Engineer: The starting design is an antibody Fv against the Mth938-like domain-containing protein.

Target: MRLTEITYDSAQPVEGYGPGYFRIGGEVLEGACLISPWGAGPWGGLEDMAGPLALIDRIDVLFVGMGADVAHVPQAFRAALEEAGIGVEAMSSPAACRTYNVLLSEGRRVAIALLPV

Starting design: VH: QVQLVQSGAEVKKPGASVKVSCKGSGYDFTYHFTHWVRQAPGQRLEWIGEILAWLNIIKYNQKFKGRVTLTVDISASTAYMELSSLRSEDTAVYYCARNYGKLGVDIWGQGTLVTVSS VL: DVVMTQSPLSLPVTPGEPASISCRSSQSLLNINGHNRLNWYLQKPGQSPQLLIYGASNRASGVPDRFSGSGSGTDFTLKISRVEAEDVGVYYCMQSLEFPFTFGQGTKVEIK

This is the structural model for those sequences.
């Protein structure tokens, strides 16, 4: 597989969302996904701690979009990430996208893990 | 057993290219960064770059950008580092290493000696 | 780049005695959540590096409890409470807060 480096300065915001999908960089991501300044891909949902932990050396905070409404993340998920030094902030998925876009524009070390709306 | 096994030693002339392979086993290669690090004789360890298949992320140390290319073959659980336009100062042992959760860079390959001589 | 400075660079020790290695960074290695992005590695003669300590103070699995890490921010210490023959090699600190990741010069531990 061939990969192209994406620099932090070229990172794309979340451009939109609807039922079951998110739009970023002109692409549509369906289902649960993880979005970072350097790349985005499918995410296994709240049982998938290994995915977000891959970003341990790149991010300080993971915002978790819980779908249409705010909800609590499972303790096992939160504990695994916080023990590794990654803060976890749960919110609705629309709120996570907006918060990510703001913090991305400020150069903050953040990513979002999103359940679809 | 988590293991990274690298290709064998290489002897190259200045101006040539070298491609070192790193096969991972015992873990899900897709979700873990593979890092590349080198150690020239008598020098400190030097980070070259990293690659992650899952999110299509690649990052190079700017010192090597333009001469190094990192790739992965997910189906073979193998990462590759290719270094072009070799110079004598590129003589070093080249390591791959994985990144794993809270441990960060934890497991290293056995190293590949690349010797550049005329 | 973050500069990592180890001292001493050479450390001859008598078996059974303690050893202490210092690592300093040119900037704080604390992330916003108070976790230090600092690892310690041992490279035994003829081997690849092996992880000893992650996050400044946590021993990796299988690492004997005679190894301990301490410190925060810019100043870090690796201690070996009682040096054994198998502890010889070069010890490195590495920072992983800022790209590129950078290593200290190494501390060569030798015993008599």
């Amino acid at each position: 597989m061939r990969l192209t480096e994406i620099t932090y300065d070229s990172a794309q915001p979340v451009e939109g969302y609807g039922p079951g999908y998110f739009r970023i960089g002109g692409e549509v991501l369906e289902g649960a996904c993880l979005i970072s300044p350097w790349g985005a891909g499918p995410w296994g949902g709240l049982e998938d701690m290994a995915g977000p932990l891959a970003l341990i050396d790149r991010i300080d905070v993971l915002f978790v979009g819980m779908g249409a409404d705010v909800a609590h993340v499972p303790q096992a998920f939160r504990a695994a990430l916080e023990e590794a030094g990654i803060g976890v902030e749960a919110m609705s998925s629309p709120a996570a996208c907006r918060t990510y876009n703001v913090l991305l524009s400020e150069g903050r070390r953040v990513a979002i893990a999103l359940l679809p709306v | 057993q988590v293991q990274l096994v690298q290709s064998g030693a290489e002897v190259k002339k200045p101006g040539a290219s070298v491609k070192v392979s790193c096969k991972g086993s015992g873990y899900d290669f897709t979700y873990h960064f593979t890092h590349w690090v080198r150690q020239a004789p008598g020098q400190r360890l030097e980070w070259i770059g990293e690659i992650l298949a899952w999110l299509n992320i690649i990052k190079y140390n700017q010192k090597f950008k333009g001469r190094v290319t990192l790739t992965v073959d997910i189906s073979a659980s193998t990462a590759y580092m290719e270094l072009s336009s070799l110079r004598s100062e590129d003589t070093a042992v080249y390591y791959c290493a994985r990144n794993y959760g809270k441990l960060g860079v934890d497991i290293w390959g056995q190293g590949t000696l690349v010797t550049v001589s005329s | 780049d973050v500069v990592m400075t180890q001292s001493p660079l050479s450390l001859p020790v008598t078996p059974g005695e303690p050893a202490s290695i210092s690592c300093r960074s040119s900037q704080s290695l604390l992330n916003i959540n108070g976790h230090n992005r600092l690892n310690w590695y041992l490279q035994k003669p003829g081997q690849s590096p092996q992880l000893l300590i992650y996050g400044a103070s946590n021993r990796a699995s299988g690492v004997p409890d005679r190894f301990s890490g301490s410190g925060s921010g810019t100043d870090f210490t690796l201690k070996i409470s009682r040096v054994e023959a198998e502890d010889v090699g070069v010890y490195y600190c590495m920072q992983s807060l800022e790209f590129p990741f950078t290593f200290g010069q190494g501390t060569k531990v030798e015993i008599k």

How does it sit?

Analyst: The structures and binding effects here are all computed, not measured. Numbering runs sequentially along each chain; H: and L: mark the binder's heavy and light chains, and target residues have no prefix.

In CDR-H2, H:Trp54 and H:Leu55 cover a patch around Leu34, while neighbouring residues meet the target's N-terminus. H:Glu50 forms a salt bridge with Arg58, and H:Asn99 and L:Ser96 hydrogen-bond to Asp57. CDR-L1 lies along Asp60, Ala84 and Gly85. Each step is compared with the incumbent, the best design so far.

Engineer: What does isoleucine in place of H:Gly101 do?

Analyst: Predicted affinity falls sharply. This CDR-H3 glycine only grazes Leu53 and Ile56, and with isoleucine no reliable binding arrangement emerges. The loop may need glycine's small size or flexibility.

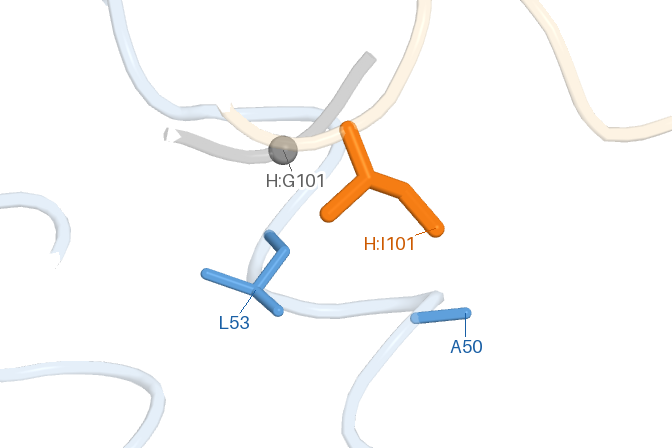
Isoleucine (orange) in place of H:Gly101 (gray), with the target's Ala50 and Leu53 in blue. The close-ups each come from a single predicted structure, whose polar contacts are dashed; the text follows the consensus of the predictions, so the two can differ.

Engineer: And tyrosine in place of L:Phe101?

Analyst: That lowers predicted affinity. The CDR-L3 phenylalanine rests against Asp57, whereas tyrosine just brushes Arg58. Losses elsewhere include the salt bridge from H:Lys102 to Glu83. Perhaps the added hydroxyl fits poorly.

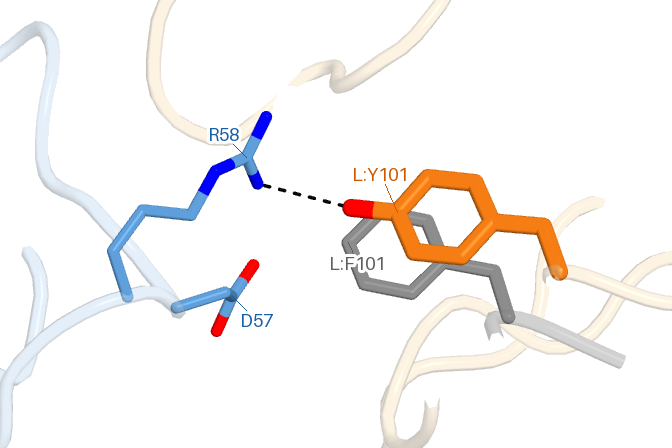
Tyrosine in place of L:Phe101, beside Asp57 and Arg58.

Engineer: What about aspartate in place of H:Tyr31?

Analyst: There is a large fall in predicted affinity. The tyrosine, in CDR-H1, hardly touches Ala54, yet the variant cannot be placed with confidence. Repulsion from nearby Asp48 is a plausible cause.

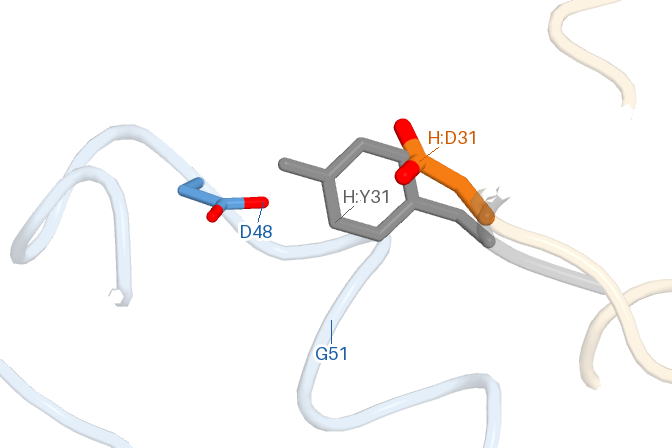
Aspartate in place of H:Tyr31, with Asp48 and Gly51.

Engineer: How does phenylalanine in place of H:Trp54 fare?

Analyst: Predicted affinity drops steeply. Tryptophan lies against Leu34, Pro42 and Gly51 and hydrogen-bonds to the Pro42 backbone. Phenylalanine is smaller and has no ring NH, which may be why its complex is uncertain.

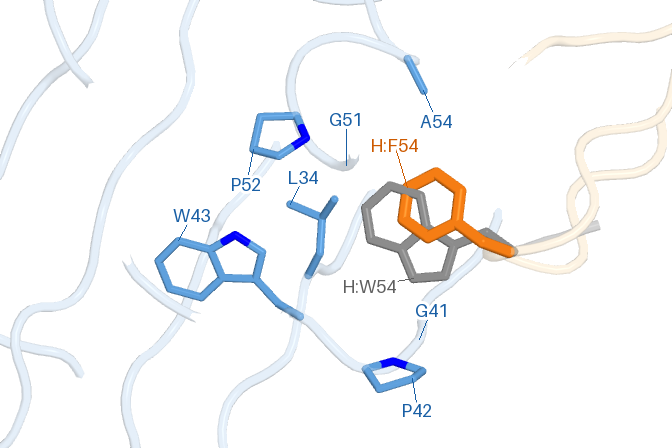
Phenylalanine in place of H:Trp54, near Leu34, Pro42 and Gly51.

Engineer: And leucine in place of L:Phe99?

Analyst: Predicted affinity rises, making this the incumbent. Both side chains pack against Arg58 from CDR-L3. Elsewhere, H:Lys59 gains contact with Trp38, while some packing disappears, including that of H:Phe33 on Arg58. These contacts don't clearly explain the gain.

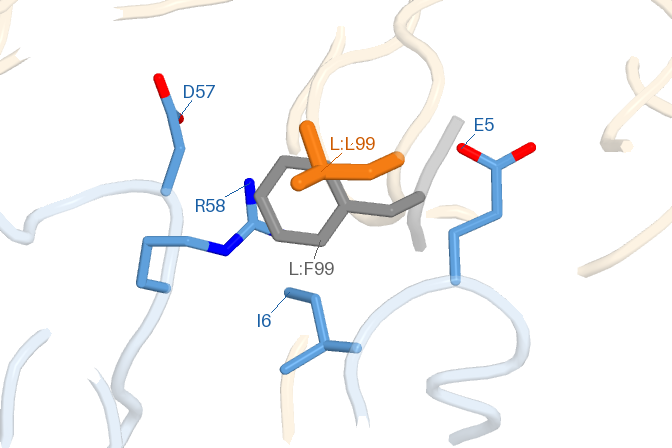
Leucine in place of L:Phe99, with Glu5, Ile6, Asp57 and Arg58.

Engineer: What happens with arginine in place of L:Ile32?

Analyst: Predicted affinity falls a long way. Arginine keeps isoleucine's packing on Asp60 and adds a salt bridge to it, but also brings positive charge close to Arg109. Among other rearrangements, L:Asn31 trades a hydrogen bond to Asp60 for one to Asp57. Repulsion and disruption may outweigh the new bridge.

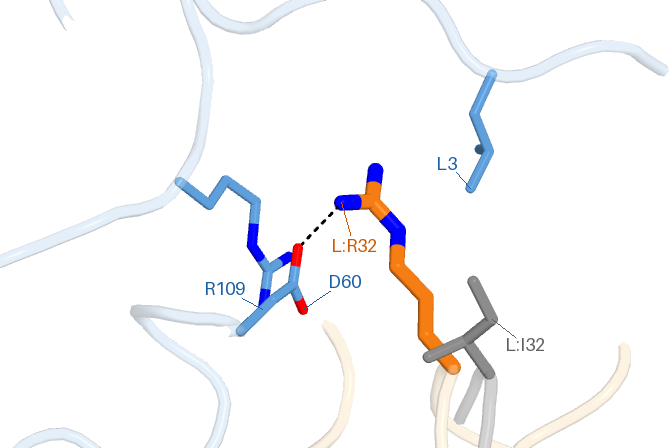
Arginine in place of L:Ile32, near Asp60 and Arg109, with the old binder laid onto the new pose.

Engineer: What about tyrosine in place of L:His35?

Analyst: The swap raises predicted affinity and is carried forward. Histidine contacts Gly85, while tyrosine covers Ala84 too, and H:Trp54 gains packing on Ala54. The larger ring probably suits the surface these small residues leave open.

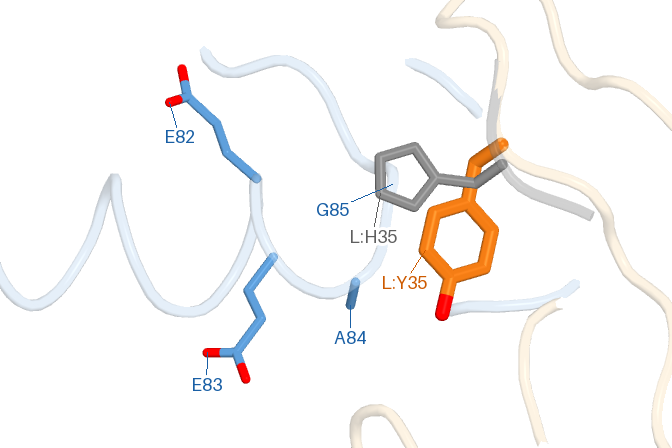
Tyrosine in place of L:His35, beside Glu83, Ala84 and Gly85.

Engineer: And leucine in place of H:Tyr31, together with alanine in place of L:Tyr35?

Analyst: Together they lower predicted affinity. Leucine, like the tyrosine it replaces, only skims Ala54. Alanine gives up the ring's packing on Ala84 and Gly85, and heavy-chain packing on Ala54 and Glu83 also goes. The missing light-chain ring is a likely contributor, but this step doesn't separate the swaps.

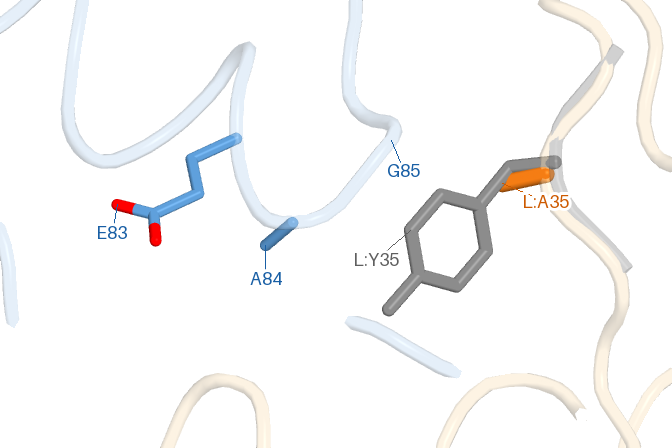
Alanine in place of L:Tyr35, with Glu83, Ala84 and Gly85.

Engineer: What does asparagine in place of L:Phe101 do?

Analyst: Predicted affinity holds about level, so the incumbent stays. Packing on Asp57 gives way to a hydrogen bond with Arg58, and the L:Ser96 backbone also bonds to that arginine. Polar contacts apparently make up for the ring.

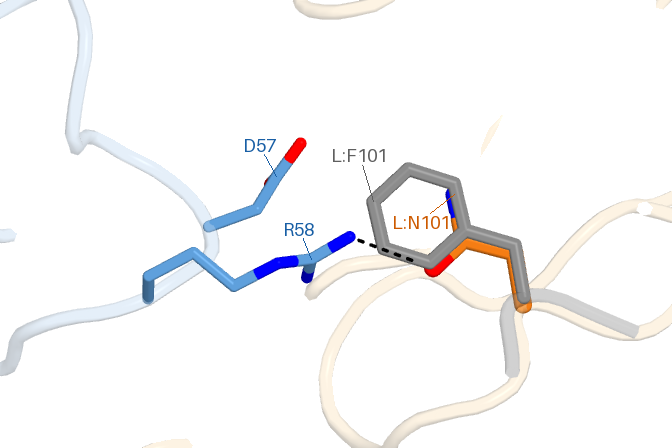
Asparagine in place of L:Phe101, beside Asp57 and Arg58.

Engineer: How about glycine in place of L:Ser96?

Analyst: It brings a steep fall in predicted affinity. Serine both packs against Asp57 and hydrogen-bonds to it, whereas glycine scarcely reaches it. L:Asn31 also loses its bond to Asp60. The hydroxyl seems to be an anchor, and glycine may loosen CDR-L3 as well.

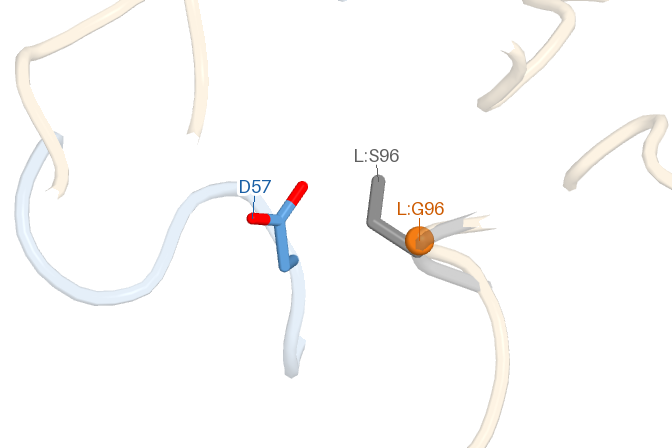
Glycine in place of L:Ser96, next to Asp57.

Engineer: And histidine in place of H:Asn56?

Analyst: Predicted affinity is essentially unchanged, and the swap isn't kept. In the incumbent, this asparagine only brushes Trp38; histidine makes similarly faint contact with Ile6, Thr7 and Trp38. Neither appears to contribute much.

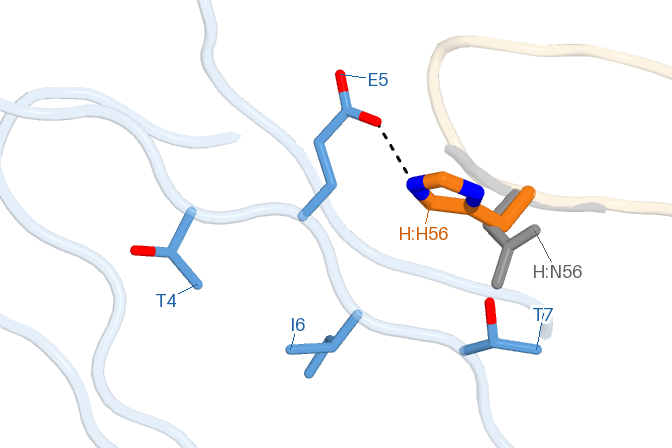
Histidine in place of H:Asn56, with Thr4, Glu5, Ile6 and Thr7.

Engineer: What about histidine in place of H:Lys102, with serine in place of L:Arg37?

Analyst: Predicted affinity falls sharply. Histidine keeps lysine's contact with Ala84 but loses the salt bridge to Glu83. Arginine packs against Ile56 and hydrogen-bonds to the Ile56 and Ala84 backbones; the much shorter serine bonds to Asp57 instead. The binder also shifts on the target. Both long, basic side chains may matter, though their shares are unresolved.

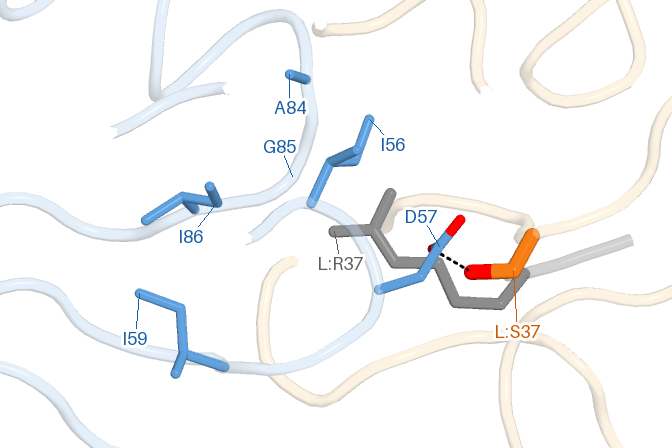
Serine in place of L:Arg37, near Ile56, Asp57 and Ala84.

Engineer: And phenylalanine in place of H:Trp54, paired with phenylalanine in place of L:Leu97?

Analyst: The pair lowers predicted affinity. H:Phe54 still meets Leu34 and Gly51, but loses the packing on Pro42 and Ala54 and the hydrogen bond to Pro42. L:Phe97 keeps leucine's bond to Arg109, which comes from the binder's backbone. Given the earlier lone swap, losing tryptophan is the likelier cause. The incumbent has changed since then, so the milder fall can't be credited to L:Phe97.

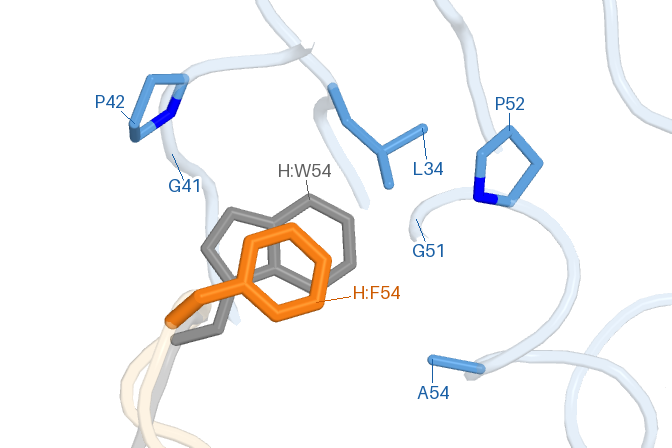
Phenylalanine in place of H:Trp54, with Leu34, Pro42, Gly51 and Ala54.

Engineer: How does threonine in place of L:Ile32 fare?

Analyst: Predicted affinity stays about the same, and the incumbent stands. Threonine retains the packing on Asp60 and adds side-chain and backbone hydrogen bonds to it, while CDR-H2 gains contact with Leu3. However, L:Asn31 loses its own bond to Asp60, so the changes may cancel.

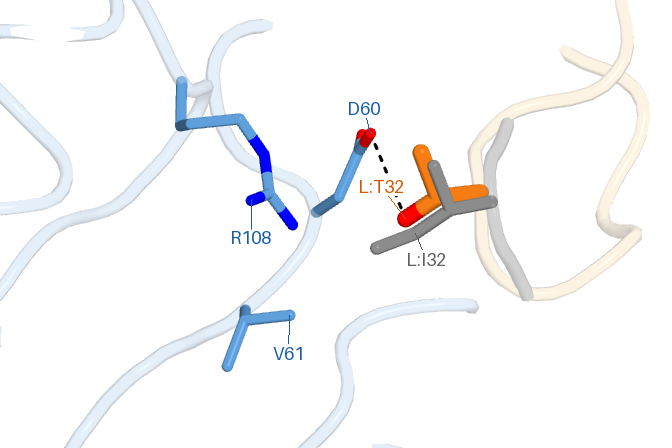
Threonine in place of L:Ile32, near Asp60, Val61 and Arg108.

Engineer: What happens with aspartate in place of L:Asn31?

Analyst: Predicted affinity plunges. Asparagine sits against Asp60 and hydrogen-bonds to it and to the Gly85 backbone; with aspartate, no dependable pose is found. Replacing a hydrogen-bond donor with a negative charge beside Asp60 probably accounts for this.

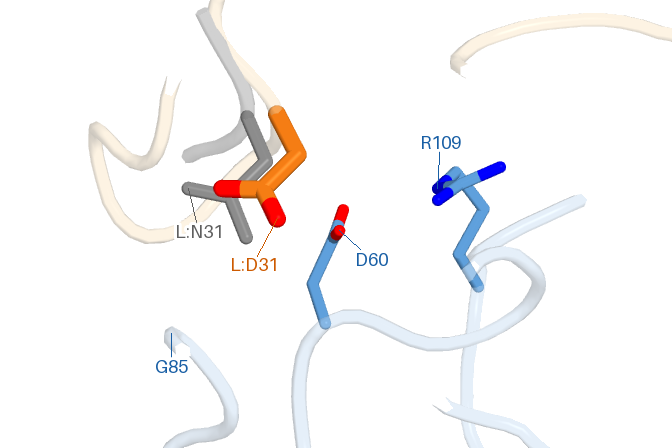
Aspartate in place of L:Asn31, with Asp60, Gly85 and Arg109, the variant laid onto the earlier design's pose.

Engineer: And arginine in place of H:Tyr31, along with aspartate in place of L:Phe101?

Analyst: Predicted affinity rises, and both swaps join the incumbent. Where tyrosine only grazes Ala54, arginine forms a salt bridge with Asp48. Aspartate exchanges phenylalanine's packing on Asp57 for a salt bridge with Arg58. Elsewhere, H:Leu55 gains a backbone hydrogen bond with Ala40, and some packing is redistributed. Matching the local charges plausibly helps, but neither swap is tested alone.

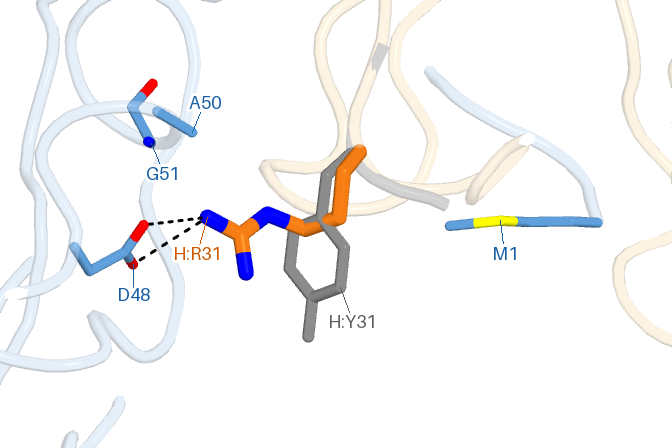
Arginine in place of H:Tyr31, near Asp48, Ala50 and Gly51.

Engineer: Which design comes out best overall?

Analyst: The one with leucine in place of L:Phe99, tyrosine in place of L:His35, arginine in place of H:Tyr31 and aspartate in place of L:Phe101. Its predicted affinity is far above the starting design's, and its interface is modelled with confidence.

Final design: VH: QVQLVQSGAEVKKPGASVKVSCKGSGYDFTRHFTHWVRQAPGQRLEWIGEILAWLNIIKYNQKFKGRVTLTVDISASTAYMELSSLRSEDTAVYYCARNYGKLGVDIWGQGTLVTVSS VL: DVVMTQSPLSLPVTPGEPASISCRSSQSLLNINGYNRLNWYLQKPGQSPQLLIYGASNRASGVPDRFSGSGSGTDFTLKISRVEAEDVGVYYCMQSLELPDTFGQGTKVEIK

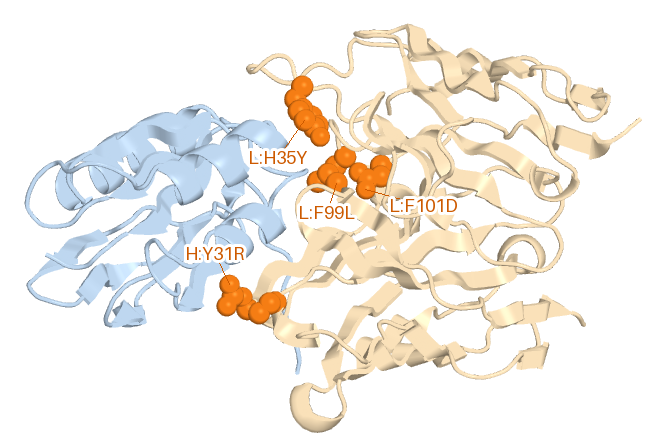
The whole final complex, with the target pale blue, the binder pale orange and the side chains that differ from the start as orange spheres.

Engineer: So what does this target want from a binder?

Analyst: The predictions favor tryptophan at H:54, to cover the Leu34 patch and bond to the Pro42 backbone, and tyrosine at L:35, over Ala84 and Gly85. They also favor small hydrogen-bond donors facing the target's acids: L:Ser96 at Asp57 and L:Asn31 at Asp60. Leucine does better than phenylalanine at L:99, and H:101 is best left as glycine.

Charged residues are favored where they complement the surface, though that evidence comes from paired swaps: H:Arg31 near Asp48 together with L:Asp101 near Arg58, and H:Lys102 together with L:Arg37 around Ile56, Glu83 and Ala84. The lysine's salt bridge is absent from the final model, so its role is less certain. There is some latitude for histidine at H:56 and threonine at L:32.

The predictions argue against aspartate at H:31 or L:31, where target acids lie close, and against tyrosine at L:101 or trimming the side chains that carry the main hydrogen bonds. They also disfavor arginine at L:32, where reaching Asp60 brings it close to Arg109: a new charge needs to suit all its neighbours.